Engineer: The surface we want to cover on PurQ, a phosphoribosylformylglycinamidine synthase subunit from Pseudothermotoga lettingae, spans an aromatic-rich helix, adjoining strands and several loops.

The target is: MKAAVVVFPGSNCDKDTFYVLKYVMGFDCYYVFHKDHFYEKEFDLIVLPGGFSYGDYLRAGAIARFSPVMRSVSKAAENGVLIVGICNGFQILTEAGLLPGVLMKNKDLRFHCHDVYLRVDNNKTPFTLAYSEGEVIKMNIAHGEGNYYFDHCKEIEDKIVLRYCDRNGNITEDSNPNGSVLNIAGIVSKNGNVFGLMPHPERCSEKLLGSDNGKKIFESVALYLERRKDHAFA

The starting 67-residue minibinder is: GMTRKEKLLEWHMYFDWMLNGKIEMLQEAAKDGPSEEDKKWAEEFLPVVRAQKAQNARYYAAVLRSN

Here is the predicted structure of the unmutated complex.
């Protein structure tokens, strides 16, 4: 399985994502720079990492608009390639039109850096096959612009994958760190191959990092790609 | 498979290569970025990436010495 980690000038979690994909998951993993072009079917998985080191996330969005790599990413998305945008990567995917909605400043205008509970509301995506339906998991967040907004809630409901919840799985206002509509923490595209999430699965993919709940996202991808490969001979 | 030491050495090698790429991207943005804000940001961030590269070299050396 061949994976790409897209490197933007300001990205921070690119090395952490690379480590997880290559050494924890055993993918054939490559760094791809924002000025690169690649063939749209070259990779089985493309990850847009997040976590800009010094809080200059506005510059990340601006630089991404001029990035030639996003043409290759968009063509890959159109061809059903699996794509994950983590934190700022989620923002880039919405700005590129590959995911619906927008990410705005947190409702309280504060940067939030802490663990949250998430409920897996859809375990039938390529990114969630390894989770049980309704499973409550814990992941780290680190963002000032995680406030997801979409105008028509009915149109987004079937795209919800992860929601912020309390430790018991209840969807409450108090468990929402940023004001995102319907407590949305992660969504998929219409065709189900593009996944955006605000929490950082790359920071909780080994027990030495405090949790391995995020590993199941990448395990789900591996399961999906194995099943797709087997059916290709049918 | 690879030992933990071998994985860490290889990971630090790939990270050093990637950081060289970031330095090149930032140098280009500092000279030819699409706005004065992008140029200024690139100039200010370049020392941060150079520090990351130096720190990564120290971690690589420490891993190499470890048993």
């Amino acid at each position: 399985m061949k994976a790409a980690v897209v490197v933007f000038p300001g990205s921070n979690c690119d090395k952490d994502t690379f480590y997880v994909l290559k050494y924890v998951m055993g993918f054939d993993c490559y760094y791809v720079f924002h000025k690169d072009h690649f063939y749209e079917k070259e990779f089985d998985l493309i990850v847009l990492p997040g976590g800009f080191s010094y809080g200059d996330y506005l510059r990340a969005g601006a630089i991404a608009r001029f990035s030639p790599v996003m043409r290759s990413v968009s063509k890959a998305a159109e061809n059903g390639v699996l794509i994950v945008g983590i934190c700022n990567g989620f923002q880039i995917l919405t700005e590129a039109g590959l995911l619906p909605g927008v990410l705005m400043k947190n409702k309280d205008l504060r940067f939030h850096c802490h663990d949250v509970y998430l409920r897996v509301d859809n375990n039938k995506t390529p990114f969630t096959l390894a989770y049980s339906e309704g499973e409550v998991i814990k992941m780290n967040i680190a963002h000032g612009e995680g406030n997801y907004y979409f105008d028509h809630c009915k149109e987004i409901e079937d795209k919800i994958v992860l929601r912020y919840c309390d430790r018991n799985g209840n969807i409450t206002e108090d468990s929402n760190p940023n004001g995102s509509v319907l407590n949305i923490a992660g969504i998929v595209s219409k065709n189900g191959n593009v996944f955006g999430l605000m929490p950082h699965p790359e920071r909780c993919s080994e027990k030495l990092l405090g949790s391995d709940n995020g590993k199941k996202i990448f395990e789900s991808v591996a399961l999906y790609l194995e099943r797709r490969k087997d059916h290709a001979f049918a | 498979g690879m030992t933990r030491k071998e994985k860490l050495l290889e990971w630090h090698m790939y990270f050093d290569w990637m950081l060289n790429g970031k330095i090149e991207m930032l140098q280009e943005a500092a000279k030819d970025g699409p706005s004065e804000e992008d140029k200024k940001w690139a100039e200010e961030f370049l020392p941060v990436v150079r520090a990351q590269k130096a720190q990564n070299a120290r971690y690589y050396a420490a891993v190499l010495r470890s048993n």

Analyst: Binder helix 1 runs from target Y23 across F33 to P9, while helix 2 reaches target Y54 and R59. Every structure and binding outcome here is computed rather than measured. Each mutant is built on and compared with the best design so far, the template.

Engineer: What does K7F do in helix 1?

Analyst: Predicted affinity decreases sharply. Binder K7 rests against target Y23, but with phenylalanine no reliable binding arrangement emerges. A rigid ring may fit poorly where a flexible chain lies.

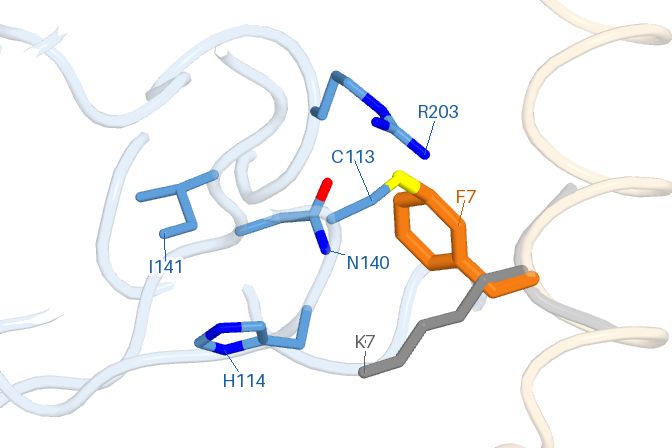
K7F, with the old binder overlaid on the new pose, shows the old side chain gray, the new orange, and target C113, H114, N140, I141 and R203 blue. The close-ups each come from a single predicted structure, whose polar contacts are dashed; the text goes by what most predictions agree on, which may be fewer bonds.

Engineer: And W11H, K22Q and M25D, along the same helix?

Analyst: A large predicted loss, with no dependable placement. In the template, binder W11 touches target K15, Y19 and Y23, binder K22 pairs with target D14, and binder M25 covers target P9, F33 and H34. Losing hydrophobic surface and a charge pair together plausibly costs too much.

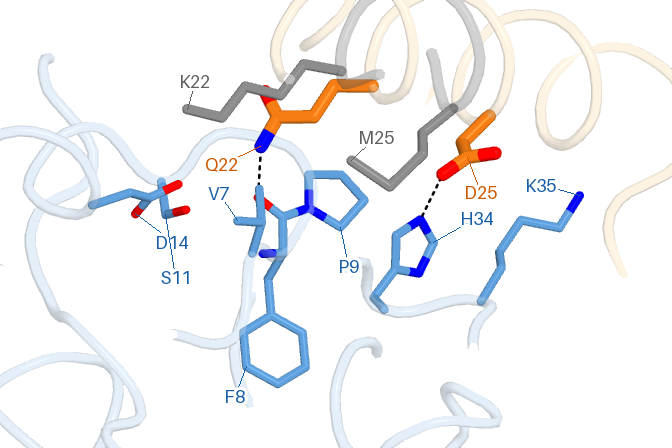
K22Q and M25D are shown with target P9, D14 and H34.

Engineer: What about K40A and Y59E in helix 2?

Analyst: Predicted affinity is essentially unchanged, so the template stays. Neither original residue has a steady partner. Binder E59 gains a salt bridge to target K15 while binder D38 loses one to target R59, perhaps an even trade.

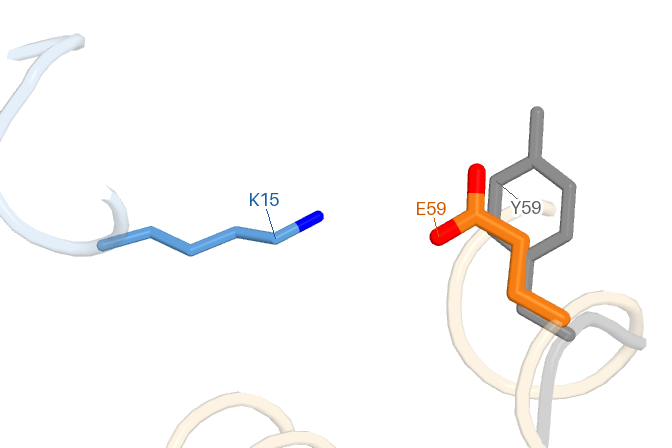
Y59E is shown with target K15.

Engineer: R4Q, near the start of helix 1?

Analyst: A slight predicted gain, and it enters the template. Arginine only grazes target Y19, whereas the shorter, neutral glutamine hydrogen-bonds to it, which probably explains the difference.

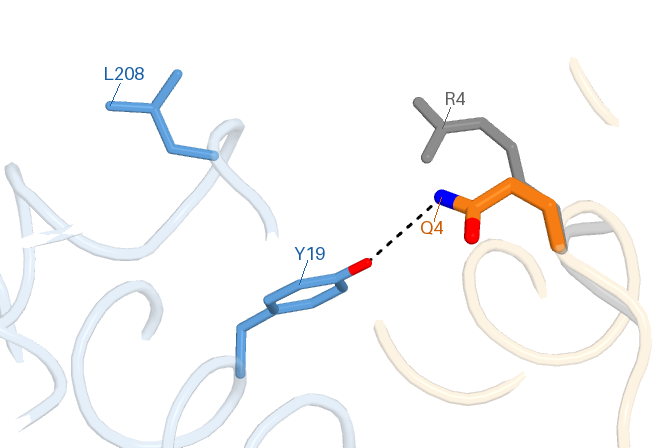
R4Q is shown with target Y19 and L208.

Engineer: Suppose W11F accompanies K22Q and M25D.

Analyst: The modelled interaction gets much weaker. Binder F11 keeps its neighbors but cannot hydrogen-bond to the target K15 backbone, and binder Q22 lacks the salt bridge to target D14. Binder D25 pairs with target K35 but leaves P9 and F33, apparently poor compensation.

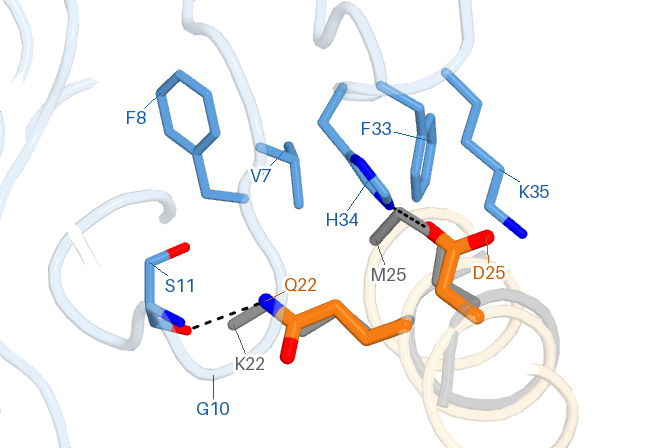
K22Q and M25D appear with target S11, F33, H34 and K35.

Engineer: Y14V and M25Q in helix 1, with W41L in helix 2?

Analyst: The calculation strongly disfavors them. Valine leaves target F18 and K22 for Y31, glutamine loses target P9 and H34, and leucine gives up target P9 and G10. Shrinking two aromatics and making the methionine site polar likely uncovers useful surface.

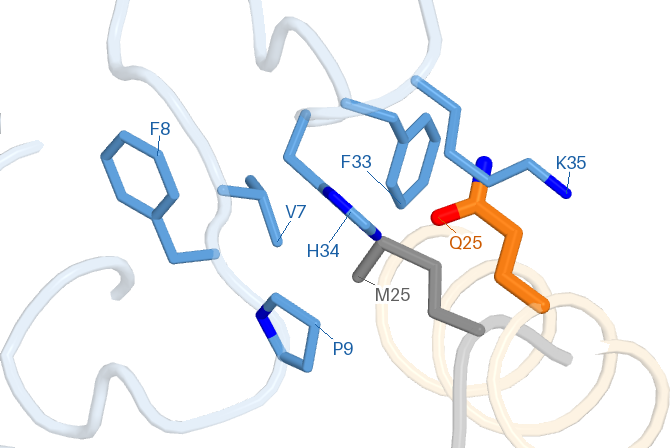
M25Q appears with target P9, F33, H34 and K35.

Engineer: How do K22H and M25V fare?

Analyst: Predicted affinity falls steeply, and the binder's placement becomes uncertain. Mostly neutral histidine probably cannot replace lysine against target D14, and valine may be too short for target F33 and H34. Their effects cannot be separated.

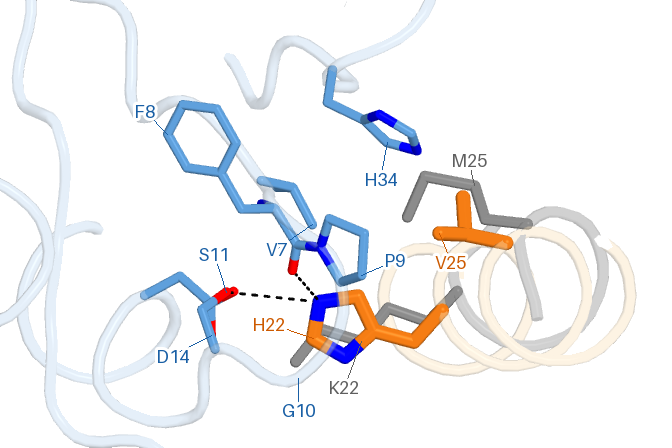
K22H and M25V appear with target P9, D14 and H34.

Engineer: Y14R, with D38M in helix 2?

Analyst: A slight predicted loss. Binder R14 retains target F18 and bonds to the target C29 backbone, but its positive charge sits near target K22, suggesting repulsion. Binder position 38 touches target I63 either way.

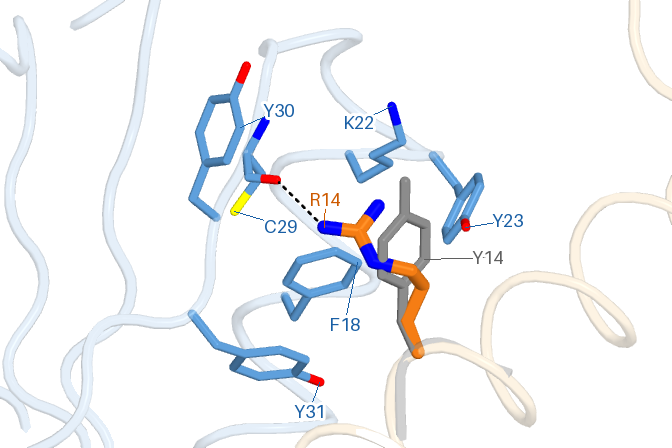
Y14R is drawn with target F18, K22 and C29.

Engineer: Take F15T and W17Y in helix 1, plus D38M and E44R in helix 2.

Analyst: The modelled interaction gets slightly stronger, and all four join the template. Threonine still meets target K15, tyrosine target Y31 and F33, and methionine target I63. Arginine newly brushes target Y54. With contacts so similar, the cause is unclear.

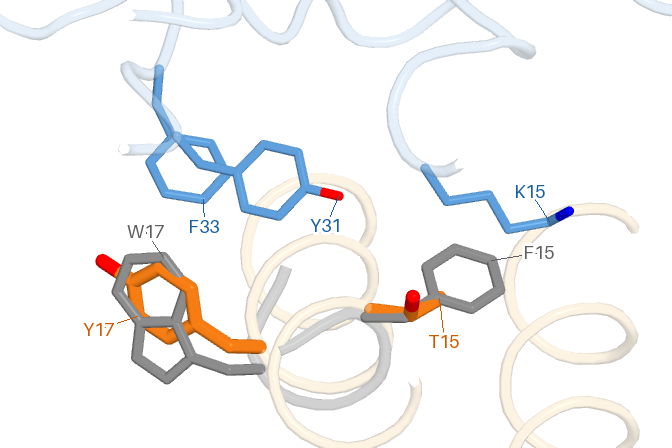
W17Y and F15T are drawn with target K15, Y31 and F33.

Engineer: What happens with K7W, T15Q and M38Q?

Analyst: Predicted affinity decreases greatly, leaving no trustworthy pose. The replaced residues lie against target Y23, K15 and I63, respectively. Given K7F, an aromatic at binder position 7 is a reasonable suspect, though it is not isolated here.

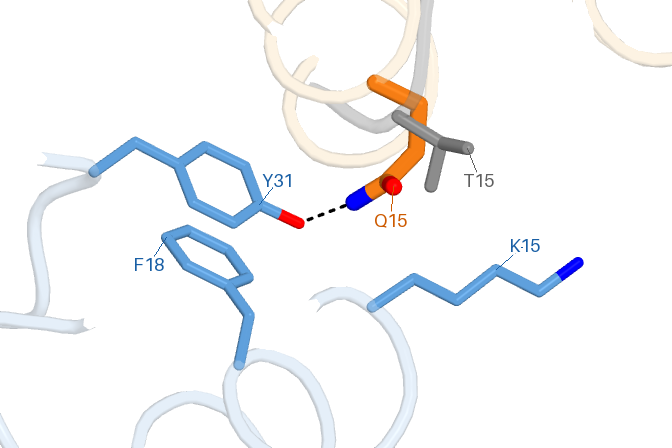
T15Q is drawn with target K15, F18 and Y31.

Engineer: And W11F alone?

Analyst: No appreciable predicted change, so the template keeps tryptophan. Phenylalanine loses the bond to the target K15 backbone but still nestles against K15, Y19 and Y23. Ring packing seems to matter more than that bond, which points toward K22Q and M25D in the earlier combination.

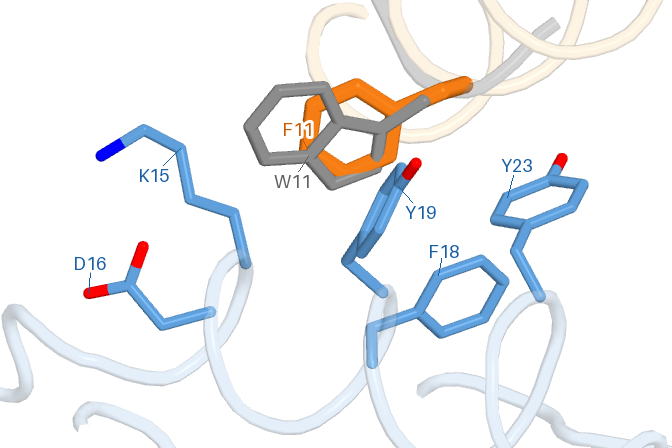
W11F is shown with target K15, Y19 and Y23.

Engineer: K40A and Y59E with L64Q, all in helix 2?

Analyst: A clear predicted gain, and this mutant becomes the template. Binder E59 now skims target K15, while positions 40 and 64 still lack steady partners. The contacts do not explain it. L64Q cannot take sole credit, since the template has changed since the earlier pair.

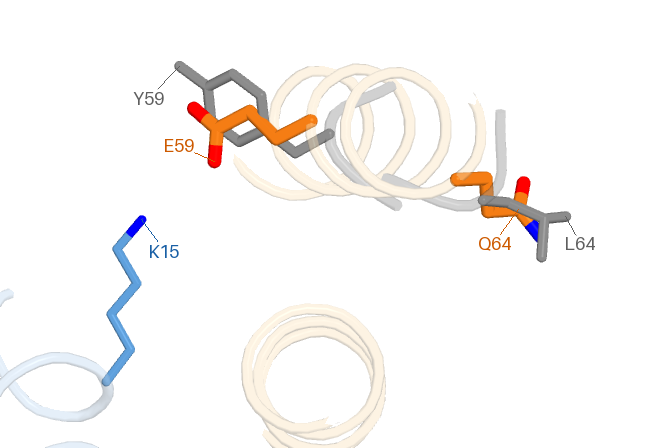
Y59E and L64Q are shown with target K15.

Engineer: Q52H, also in helix 2?

Analyst: The modelled interaction gets weaker. Glutamine hydrogen-bonds to target N12, which histidine scarcely reaches. The flexible amide seems the better partner, even though binder W41 gains bonds to target S53 and D56 in the mutant.

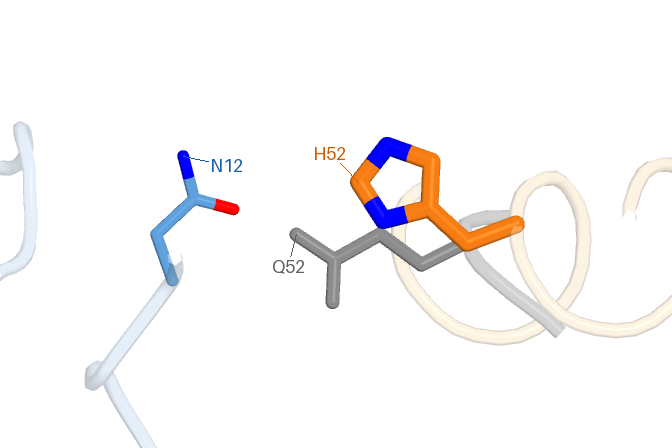
Q52H appears with target N12.

Engineer: What about M25L?

Analyst: It is slightly disfavored by the calculation. Leucine keeps target F33 and H34 and adds K35, but loses V7, F8 and P9. Both side chains are hydrophobic, so methionine's unbranched reach probably matters.

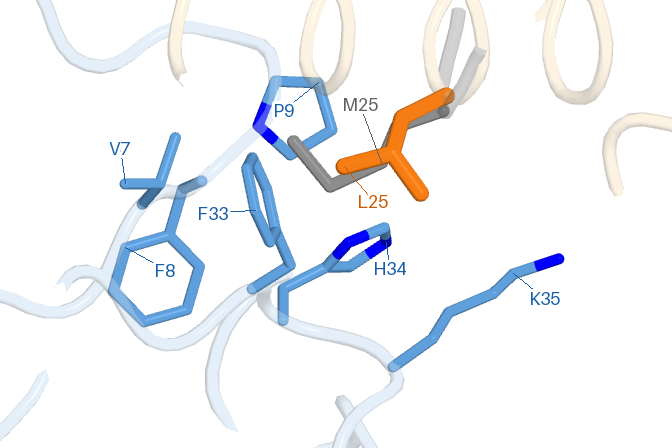
M25L appears with target V7, F8, P9, F33, H34 and K35.

Engineer: A29I in helix 1, with F45M in helix 2?

Analyst: Predicted affinity increases, and both enter the template. Isoleucine reaches target P9, where alanine has no lasting contact, while methionine gives up phenylalanine's contacts with target G10 and Y54. Extra hydrophobic cover on the proline may help, but neither edit is tested alone.

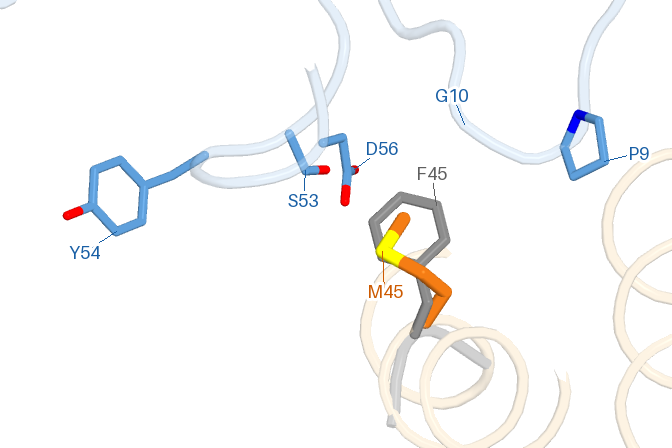
F45M is drawn with target P9, G10 and Y54.

Engineer: E10F, W11F and M25H in helix 1?

Analyst: That brings a predicted loss. Binder F10 cannot keep glutamate's hydrogen bond to target Y23, binder F11 loses the bonds to target K15 and Y23, and binder H25 leaves target V7, F8 and P9. Since W11F alone is neutral on an earlier template, the other edits look likelier causes.

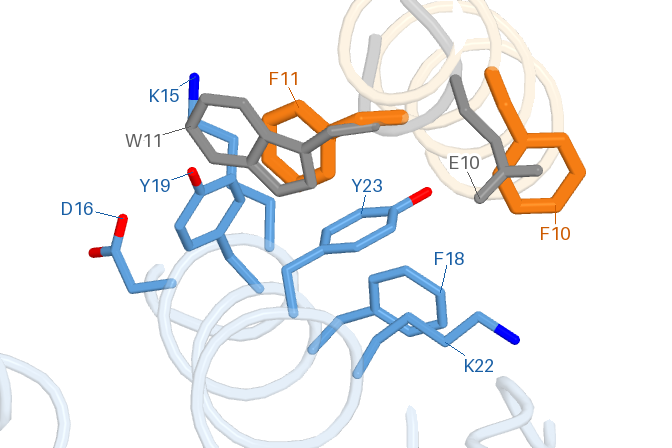
W11F and E10F are drawn with target K15, F18, Y19 and Y23.

Engineer: Which design comes out best overall?

Analyst: The template carrying R4Q, F15T, W17Y, A29I, D38M, K40A, E44R, F45M, Y59E and L64Q, a large predicted gain over the start with a confidently modelled interface.

Its sequence is: GMTQKEKLLEWHMYTDYMLNGKIEMLQEIAKDGPSEEMKAWAERMLPVVRAQKAQNAREYAAVQRSN

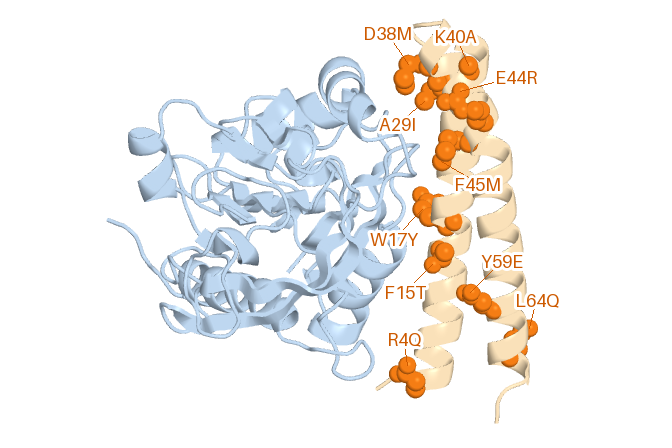
The final complex shows the target pale blue, the binder pale orange, and side chains differing from the start as orange spheres.

Engineer: So what does this target want from a binder?

Analyst: The predictions favor an interface carried mainly by helix 1. Against target F18, Y19 and Y23, they favor hydrogen-bonding Q4 and E10, flexible K7, tryptophan or phenylalanine at 11, and aromatic Y14 on the binder. Further along, they favor binder K22 opposite target D14, long hydrophobic M25 between target P9 and F33, and possibly I29 over that proline. On helix 2, they favor the broad ring of W41 over target P9 and G10, and the amide of Q52 at target N12.

Several of these preferences rest on combined edits. With that caution, the predictions argue against aromatics at binder position 7, positive charge beside target K22, removing the salt bridge to target D14, and branched or polar replacements for binder M25.